Interviewer: The target is a sporulation protein from Clostridia: MSVSERFMTAMELPGDLSCKAPIITITGPSQVQIENYKSILSYTSEKLIVVTCQGRVILQGKNLEIFHYTTWEMEIKGQILSVMLERV

The starting antibody Fv, numbered sequentially along each chain, is: VH: QVQLVQSGAEVKKPGSSVKVSCKASGGTSINDVDSWVRQAPGQGLEYLGYIIINFGSPNYNEKFKGRVTITADKSTSTAYMELSSLRSEDTAVYYCARNSFPRDPGEKPEHVWGQGTMVTVSS VL: DVVMTQSPLSLPVTLGQPASISCRSSQSLVRRSGNNHLNWFQQRPGQSPRRLIYKASDRDSGVPDRFSGSGSGTDFTLKISRVEAEDVGVYYCMQDFQRQKTFGQGTKLEIK

The two are predicted to dock like this:
């Protein structure tokens, strides 16, 4: 491995440059799936804020419920009123 | 590193309930998830459910027909799993496991297990 | 429910030799991101389980590099490049693709 390859590999370790883009799938008015997120910032039945490496995903609605949740994906059900991508 | 300490072994009669506790040594972050898994003697692992501790939002394996209740007390960093209407086939070691999300920049998420709680159901 | 099938169920291995464990799911575990929701756990005798691999191929913290995971979709493999005495135990695959998480039956690794 060349010096430039080792340097580039070291520069790809943790940070925004090494992040995977979030993938957000909206299925009708009732379901949102988010992959490649970092954390949940806040969660109520009316609002969910999810942190990603590219900014925040903000869901607004009614009766929002995190139906499925793992380290790398979540599935939200409810009455989805809006999905906003807030860039950092 | 987070350590999970579970409550001690229990011997229960059929039809009764058991409540197992799982306390984290390092406190609880907003995203911490407590999961419950059991293992009958000589057998494999079976998922029971989880709770997002800070939000009090449980999710259950439907196979247990509402017999499982998972709760959390974030002030003590403790999660609880209660199994009701016990049967002899519920004899197992009950484990909690926790995904801990970083509180500070640069911390890695951790996946840790409690030591297990043996629950014996016999008449 | 997603059925997870492991092979072999019993795996005697000579110290220092490689070991390979297969896990097959009854449906695909890959999402639109390309992530495979397949995990590998190790349970040493008398101990709690420990996660080794997540997302099919990513090693968890503190897991030796002799452990590697591979595969996608429905077919997954855990490999140990050089088996050590401390590797004795039962290995489980687990899917977290669906809400109802399920484990394979386990593969018991023994030193022969």
């Amino acid at each position: 491995m060349s010096v430039s390859e080792r340097f580039m590999t070291a520069m790809e370790l943790p940070g925004d440059l090494s992040c995977k883009a979030p993938i957000i799938t909206i299925t009708g008015p009732s379901q949102v799936q988010i992959e490649n997120y970092k954390s949940i910032l806040s969660y109520t039945s009316e609002k969910l804020i999810v942190v990603t490496c590219q900014g925040r995903v903000i869901l607004q609605g009614k009766n929002l419920e995190i139906f499925h949740y793992t380290t790398w994906e979540m599935e939200i059900k409810g009455q989805i009123l809006s999905v906003m991508l807030e860039r950092v | 590193q987070v350590q999970l300490v579970q409550s001690g072994a229990e011997v229960k009669k059929p039809g009764s309930s058991v409540k197992v506790s799982c306390k984290a040594s390092g406190g609880t972050s907003i995203n911490d998830v407590d999961s419950w898994v059991r293992q009958a003697p000589g057998q494999g692992l079976e998922y029971l459910g989880y709770i997002i501790i800070n939000f009090g939002s449980p999710n259950y394996n439907e196979k247990f027909k509402g017999r499982v209740t998972i709760t959390a007390d974030k002030s003590t960093s403790t999660a609880y799993m209660e199994l009701s209407s016990l049967r002899s086939e519920d004899t197992a070691v009950y484990y909690c496991a926790r995904n801990s999300f970083p509180r500070d920049p640069g911390e890695k998420p951790e996946h840790v297990w409690g030591q297990g709680t043996m629950v014996t159901v016999s008449s | 429910d997603v059925v997870m099938t492991q092979s072999p169920l019993s795996l005697p291995v000579t110290l220092g030799q490689p070991a390979s464990i297969s896990c097959r799911s009854s449906q695909s575990l890959v999402r639109r991101s390309g992530n495979n929701h397949l995990n590998w756990f190790q349970q040493r005798p008398g101990q709690s389980p420990r996660r080794l691999i997540y997302k099919a191929s990513d090693r968890d913290s503190g897991v030796p590099d002799r452990f590697s995971g591979s595969g996608s979709g429905t077919d997954f493999t855990l490999k140990i490049s050089r088996v050590e005495a401390e590797d004795v135990g039962v290995y489980y695959c687990m899917q977290d693709f669906q809400r109802q998480k399920t484990f394979g039956q386990g593969t018991k690794l023994e030193i022969k």

Designer: All structures and rankings here are predictions, with no experiment behind them.

Interviewer: The first mutant has proline in place of VH Tyr50 and, in VL, leucine in place of Arg31, glutamate in place of Asn35 and arginine in place of Lys55. What happens?

Designer: VH Tyr50 grips target Tyr69 through packing and a hydrogen bond. VL Arg31 forms a salt bridge with target Glu73, VL Asn35 hydrogen-bonds to target Asn36, and VL Lys55 lies against target Trp72. The mutant ranks far worse than the start. No reliable pose emerges, so losing the ring and the charge pair is only a plausible cause.

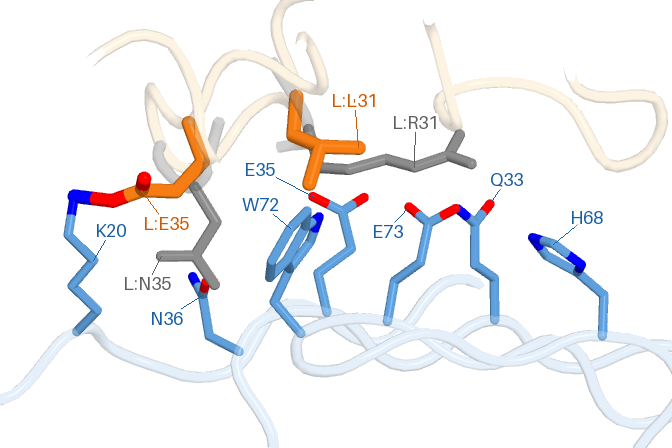
Leucine in place of VL Arg31 and glutamate in place of VL Asn35 (old gray, new orange), with target Glu35, Asn36 and Glu73 in blue. Only one of the repeated predictions is pictured each time, with dashes for its possible hydrogen bonds; a bond that most other predictions lack is treated as absent in the text.

Interviewer: What about aspartate in place of VH Pro105 and histidine in place of VL Lys101?

Designer: The proline has no stable contact, and the lysine grazes target His68, Tyr69 and Thr70. The calculation favors this pair, which becomes the working design. The histidine and the VL Gln98 backbone both hydrogen-bond to target His68, and VL Arg31 reaches target Gln33. Since the aspartate finds no steady partner, the His68 bonds are the likelier explanation, though neither mutation is isolated.

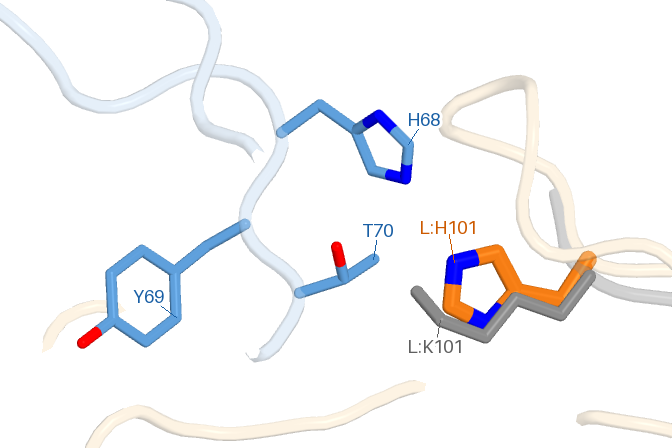
Histidine in place of VL Lys101, with target His68, Tyr69 and Thr70.

Interviewer: And phenylalanine in place of VH Ser57, with tyrosine in place of VL Lys55?

Designer: The serine brushes target Tyr43, while the lysine rests on target Trp72. This ranks far worse. Each new ring packs against the same partner, but the pose shifts and VL Arg99 loses its hydrogen bond to the target's Phe67 backbone. The added bulk may fit only by displacing the antibody.

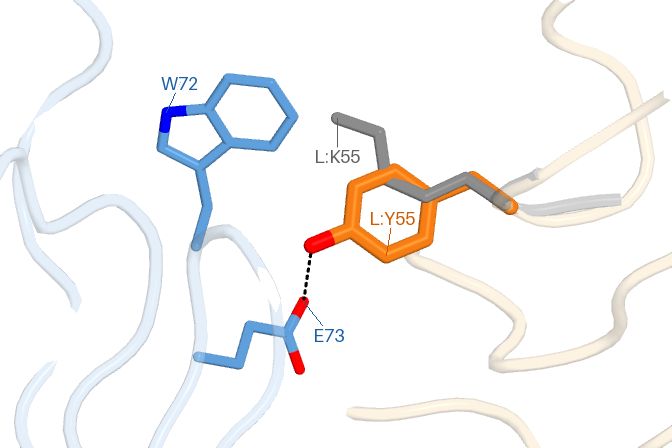
Tyrosine in place of VL Lys55, with target Trp72 and Glu73 and the old binder overlaid on the new pose.

Interviewer: Next come serine in place of VH Asn31, glutamate in place of VH Arg103 and isoleucine in place of VL His37.

Designer: The asparagine contacts target Ser39 and Ile40, hydrogen-bonding to the latter's backbone. The arginine has no steady partner, and the histidine meets target Glu73. The mutant is disfavored. Serine keeps only the Ile40 packing, glutamate skims target Lys38, and isoleucine hardly reaches target Trp72 and Glu73. Thinner contacts on both chains may be responsible.

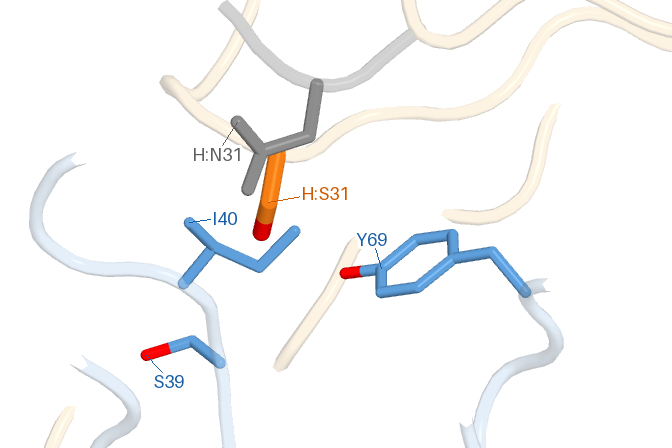
Serine in place of VH Asn31, with target Ser39, Ile40 and Tyr69.

Interviewer: Suppose glutamate in place of VH Arg103 comes with alanine in place of VH Val33?

Designer: Of the old residues, only the valine holds a contact, with target Tyr69. The ranking is about level, so the working design stays. Alanine still meets Tyr69, the VH Asn31 backbone gains a hydrogen bond to it, and the glutamate stays free. A smaller side chain seems tolerable at VH position 33.

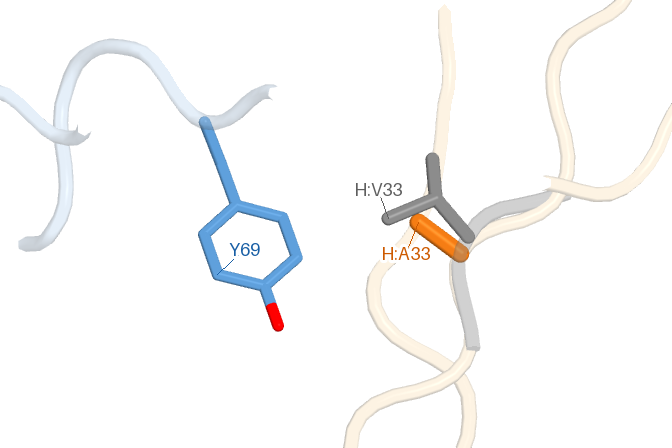
Alanine in place of VH Val33, with target Tyr69.

Interviewer: How about methionine in place of VH Ser100, and proline in place of both VH Asp105 and VL His101?

Designer: Only the histidine has a steady partner, target His68. This mutant ranks worse. Proline cannot supply that hydrogen bond, the methionine finds nothing, and VH Pro105 merely skirts target Leu17 and Lys38. The lost bond is a reasonable suspect, though prolines could also reshape the loops.

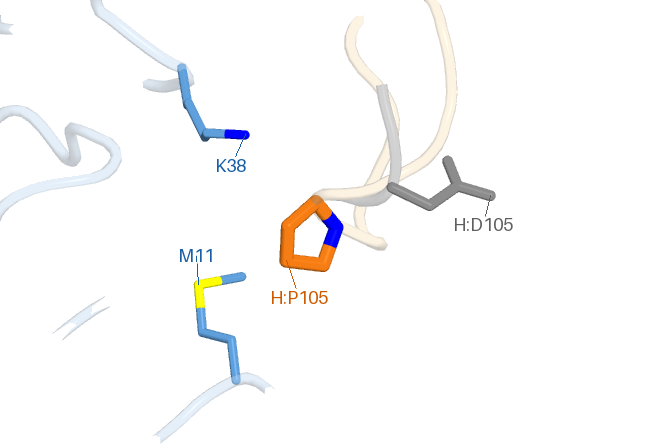
Proline in place of VH Asp105, with target Met11 and Lys38 and the old binder overlaid on the new pose.

Interviewer: In VH, what about serine in place of Asn31, threonine in place of Pro58 and methionine in place of Phe101?

Designer: The asparagine holds target Ser39 and Ile40, the proline has no lasting contact, and the phenylalanine sits against target Tyr37 and Tyr69. The mutant ranks better, and all three mutations carry forward. Methionine spans target Tyr37, Lys38 and Thr71, while serine and threonine make no steady contact. Its flexible chain may follow this surface better than a rigid ring, but the credit belongs to the set.

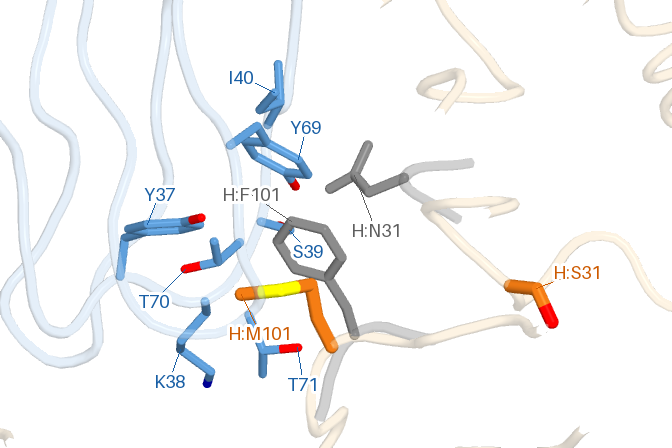
Methionine in place of VH Phe101 and serine in place of VH Asn31, with target Tyr37, Lys38, Ile40 and Thr71.

Interviewer: Now take valine in place of VH Pro102, asparagine in place of VL Asp96 and leucine in place of VL Phe97.

Designer: The proline is unengaged, the aspartate lies against target Thr70, and the phenylalanine grazes target His68 and Glu73. The calculation disfavors this. Asparagine keeps Thr70 and the leucine backbone bonds to His68, but the pose moves. A salt bridge that VH Asp105 makes with target Lys38 in the working design disappears, which may outweigh the gains.

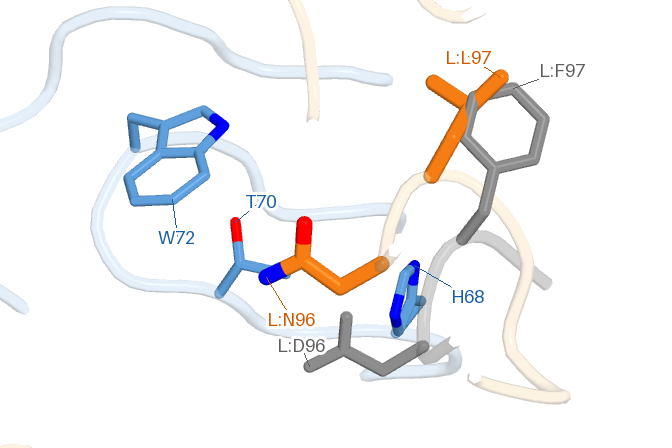
Asparagine in place of VL Asp96 and leucine in place of VL Phe97, with target His68, Thr70 and Trp72.

Interviewer: And serine in place of both VL Asp96 and VL Arg99?

Designer: The aspartate meets target Thr70. The arginine covers target Phe67 and His68 and hydrogen-bonds to the Phe67 backbone. The pair ranks worse. Both serines contact only His68, and the bridge to target Lys38 goes again. New contacts elsewhere, including a salt bridge from VL Arg31 to target Glu75, apparently fail to make up for the shorter side chains.

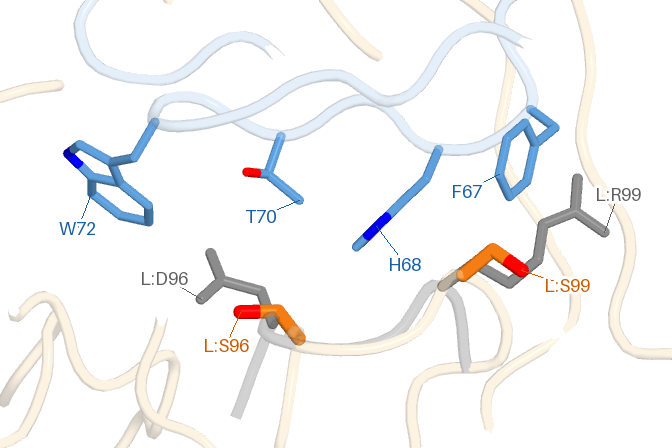
Serine in place of VL Asp96 and VL Arg99, with target Phe67, His68 and Thr70.

Interviewer: What of methionine in place of VH Ser57, valine in place of VH Gly106 and phenylalanine in place of VL Asp96?

Designer: The serine and glycine lightly touch target Tyr43 and Asp16 respectively, and the aspartate contacts target Thr70. This combination is disfavored. Valine has no steady partner, yet methionine packs against target Tyr43, Glu65 and Ile66, and phenylalanine against target Thr70 and Trp72. The contacts don't explain the drop.

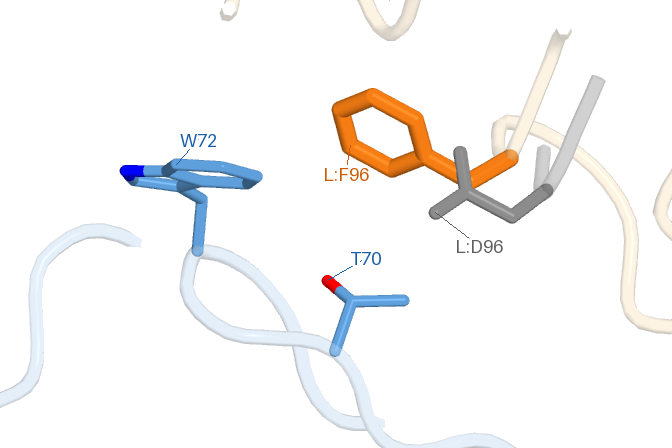
Phenylalanine in place of VL Asp96, with target Thr70 and Trp72.

Interviewer: Consider isoleucine in place of VH Val33, leucine in place of VH Phe55, proline in place of VL Arg31 and phenylalanine in place of VL Tyr54.

Designer: On the target, the valine touches Tyr69, the old phenylalanine Ile40, Ser42 and Tyr43, the arginine Glu35 and Glu73, and the tyrosine Trp72. The result ranks far worse. In a shifted pose, isoleucine adds Thr70, but leucine drops Ser42, proline forfeits the Glu73 salt bridge, and the new phenylalanine scarcely reaches Trp72. Several anchors probably loosen together.

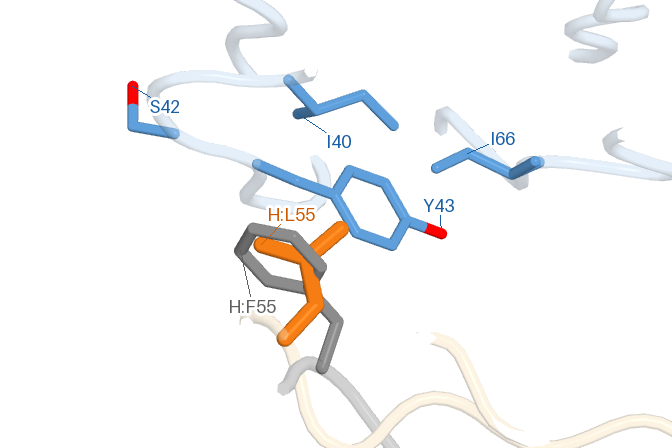
Leucine in place of VH Phe55, with target Ile40, Ser42 and Tyr43.

Interviewer: What follows from tyrosine in place of VH Phe55, glycine in place of VH Ser57 and methionine in place of VL Tyr54?

Designer: The phenylalanine covers target Ile40, Ser42 and Tyr43, the serine brushes Tyr43, and the framework tyrosine leans on target Trp72. The calculation strongly disfavors the mutant. The new tyrosine loses Ser42, glycine has no stable contact, and methionine keeps Trp72. Such modest changes explain little, though one or both original rings may fit quite specifically.

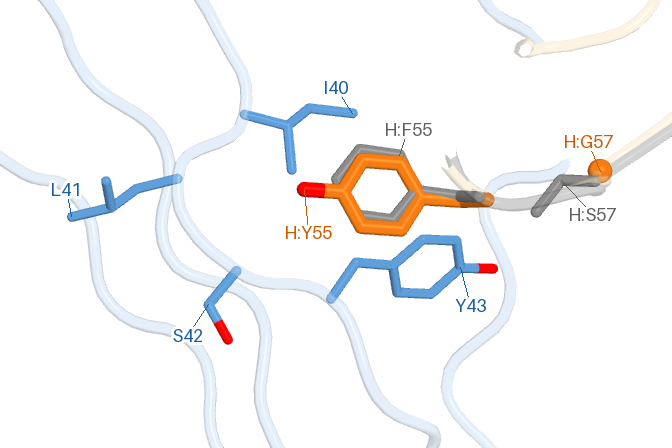
Tyrosine in place of VH Phe55 and glycine in place of VH Ser57, with target Ile40 through Tyr43.

Interviewer: Then there is isoleucine in place of VL His37 with, in VH, alanine in place of Ser57, tyrosine in place of Asp104 and serine in place of Gly106.

Designer: The histidine lies against target Trp72 and Glu73, the serine and glycine graze target Tyr43 and Asp16, and the aspartate is unengaged. This ranks better and becomes the working design. Isoleucine packs against Trp72, while the other new residues touch lightly at most. VH Ser31 gains packing and a hydrogen bond with target Tyr69, and VH Ile52 reaches target Ile40, so the benefit may be indirect. VL Ile37 and VH Ser31 both appear in an earlier disfavored mutant, suggesting that context matters.

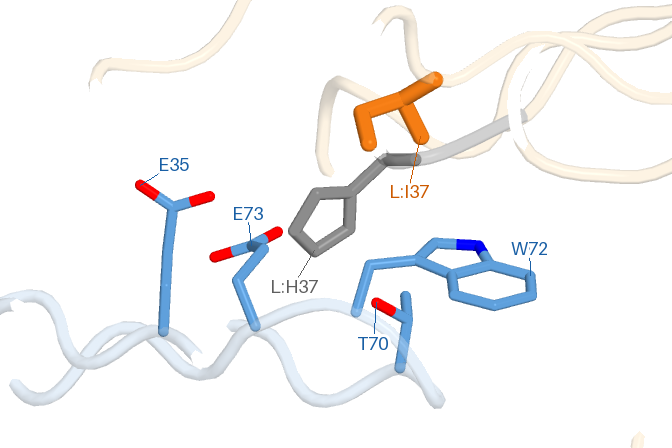
Isoleucine in place of VL His37, with target Trp72 and Glu73.

Interviewer: How about aspartate in place of VH Ile30, asparagine in place of VH Tyr50, and leucine in place of both VH Ser31 and VL Gln98?

Designer: The isoleucine and glutamine make only glancing contacts. The serine and tyrosine both pack and hydrogen-bond with target Tyr69, and the serine also bonds to the target's Ile40 backbone. The mutant ranks far worse. VH Leu31 meets target Ser39 and Ile40 without hydrogen bonds, and asparagine hardly reaches Tyr69. Loosening the hold on Tyr69 is the likely cost.

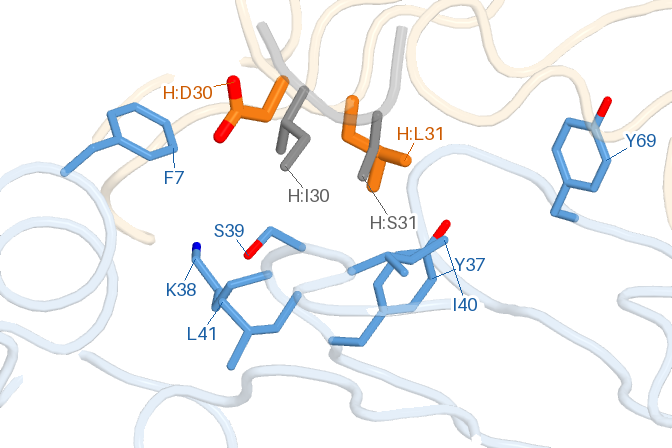
Leucine in place of VH Ser31 and aspartate in place of VH Ile30, with target Ser39, Ile40 and Tyr69.

Interviewer: And alanine in place of VH Gly27, with tryptophan in place of VH Ile52?

Designer: The glycine has no steady contact, whereas the isoleucine nestles among target Ile40, Ile66 and Tyr69. This is strongly disfavored. Alanine stays free and tryptophan touches the same three residues, but the pose shifts and VH Ser31 loses Tyr69. The large ring probably crowds this hydrophobic patch.

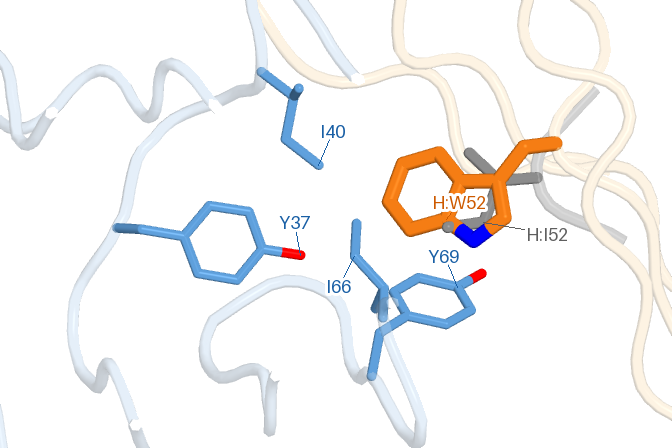
Tryptophan in place of VH Ile52, with target Ile40, Ile66 and Tyr69.

Interviewer: In the third VH loop, what about serine in place of Pro102, leucine in place of Arg103 and asparagine in place of Asp105?

Designer: Only the aspartate is engaged. Although close to the like-charged target Asp16, it contacts target Ser18 and Cys19 and bridges to Lys38. The mutant ranks worse. None of the new residues holds a contact, and VH Met101 loses target Tyr37. Removing the charge that pairs with Lys38 plausibly contributes.

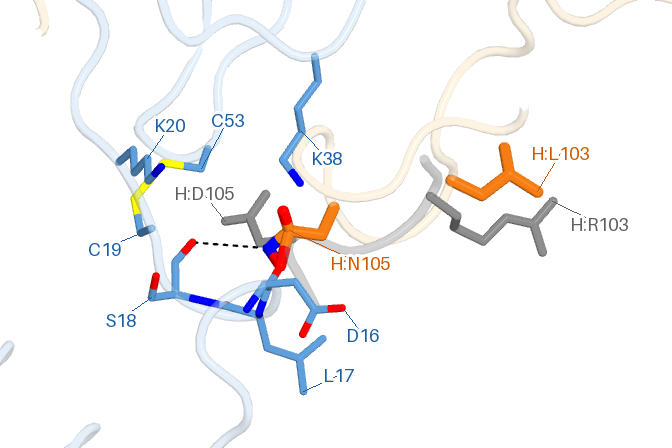
Asparagine in place of VH Asp105 and leucine in place of VH Arg103, with target Asp16, Ser18, Cys19 and Lys38.

Interviewer: Take aspartate in place of VH Ser29, isoleucine in place of VH Phe55, serine in place of VL Tyr54 and tyrosine in place of VL Asp96.

Designer: On the target, the old serine grazes Arg6, the phenylalanine covers Ile40 through Tyr43, the tyrosine meets Trp72, and the aspartate touches Thr70 and hydrogen-bonds to Trp72. The calculation strongly disfavors these mutations. Isoleucine keeps only Ile40 and Tyr43, and VH Ser31 loses target Tyr69. Both new VL residues touch Trp72, but the hydrogen bond to it is gone. Reduced coverage probably outweighs the new contacts elsewhere.

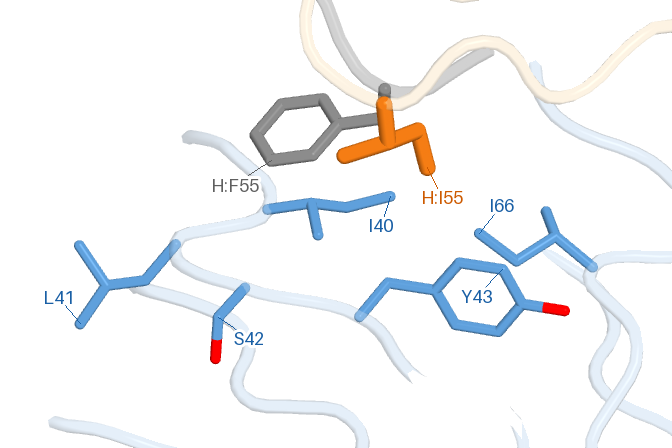
Isoleucine in place of VH Phe55, with target Ile40 through Tyr43.

Interviewer: What about arginine in place of both VH Gly27 and VH Ile52?

Designer: The glycine is free, and the isoleucine sits against target Ile40, Ile66 and Tyr69. This mutant ranks far worse. There is no dependable pose to inspect, but a long, charged side chain would be expected to suit that hydrophobic patch poorly.

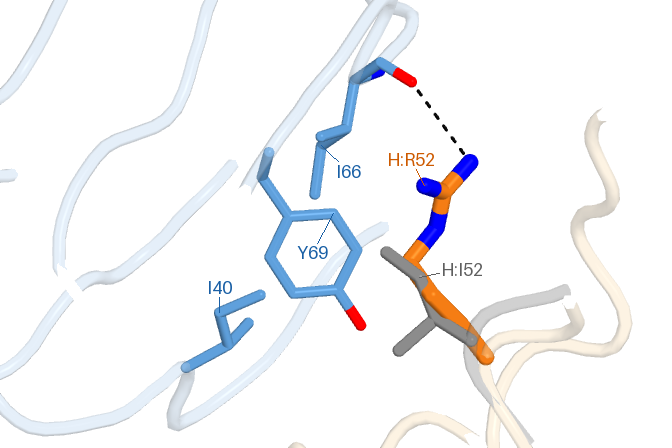
Arginine in place of VH Ile52, with target Ile40, Ile66 and Tyr69.

Interviewer: Which design ranks best overall?

Designer: The working design, which ranks far better than the start and has a confidently predicted interface: VH: QVQLVQSGAEVKKPGSSVKVSCKASGGTSISDVDSWVRQAPGQGLEYLGYIIINFGATNYNEKFKGRVTITADKSTSTAYMELSSLRSEDTAVYYCARNSMPRYDSEKPEHVWGQGTMVTVSS VL: DVVMTQSPLSLPVTLGQPASISCRSSQSLVRRSGNNILNWFQQRPGQSPRRLIYKASDRDSGVPDRFSGSGSGTDFTLKISRVEAEDVGVYYCMQDFQRQHTFGQGTKLEIK

It carries Ser31, Ala57, Thr58, Met101, Tyr104, Asp105 and Ser106 in VH, with Ile37 and His101 in VL.

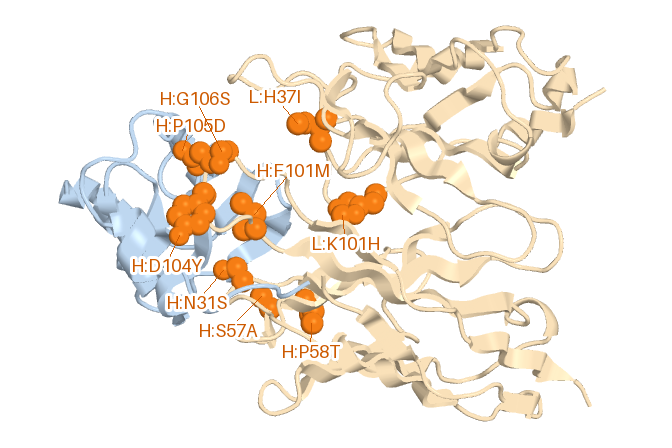
The whole final complex, with the target pale blue, the binder pale orange and side chains that differ from the start as orange spheres.

Interviewer: What does this target want from a binder?

Designer: The mutations come in groups, so single preferences are inferences. In VH, the predictions favor Ser31 and Tyr50 packing and hydrogen-bonding around target Tyr69, a compact hydrophobic Ile52 beside them, and the Phe55 ring across target Ile40 through Tyr43. Flexible VH Met101 and acidic VH Asp105 suit the area around target Lys38.

In VL, they favor positive Arg31 at target Glu35 and Glu73, and hydrogen bonds from Arg99 and His101 to target Phe67 and His68. Target Trp72 is best surrounded by VL's aliphatic Ile37, aromatic Tyr54, long Lys55 and hydrogen-bonding Asp96.

They disfavor mutants that put bulk or charge at VH position 52, replace VH Tyr50, VH Phe55, VL Tyr54 or VL Asp96, or give up the salt bridges. Extra packing alone does not ensure a better rank, and every mutant with a shifted pose ranks worse.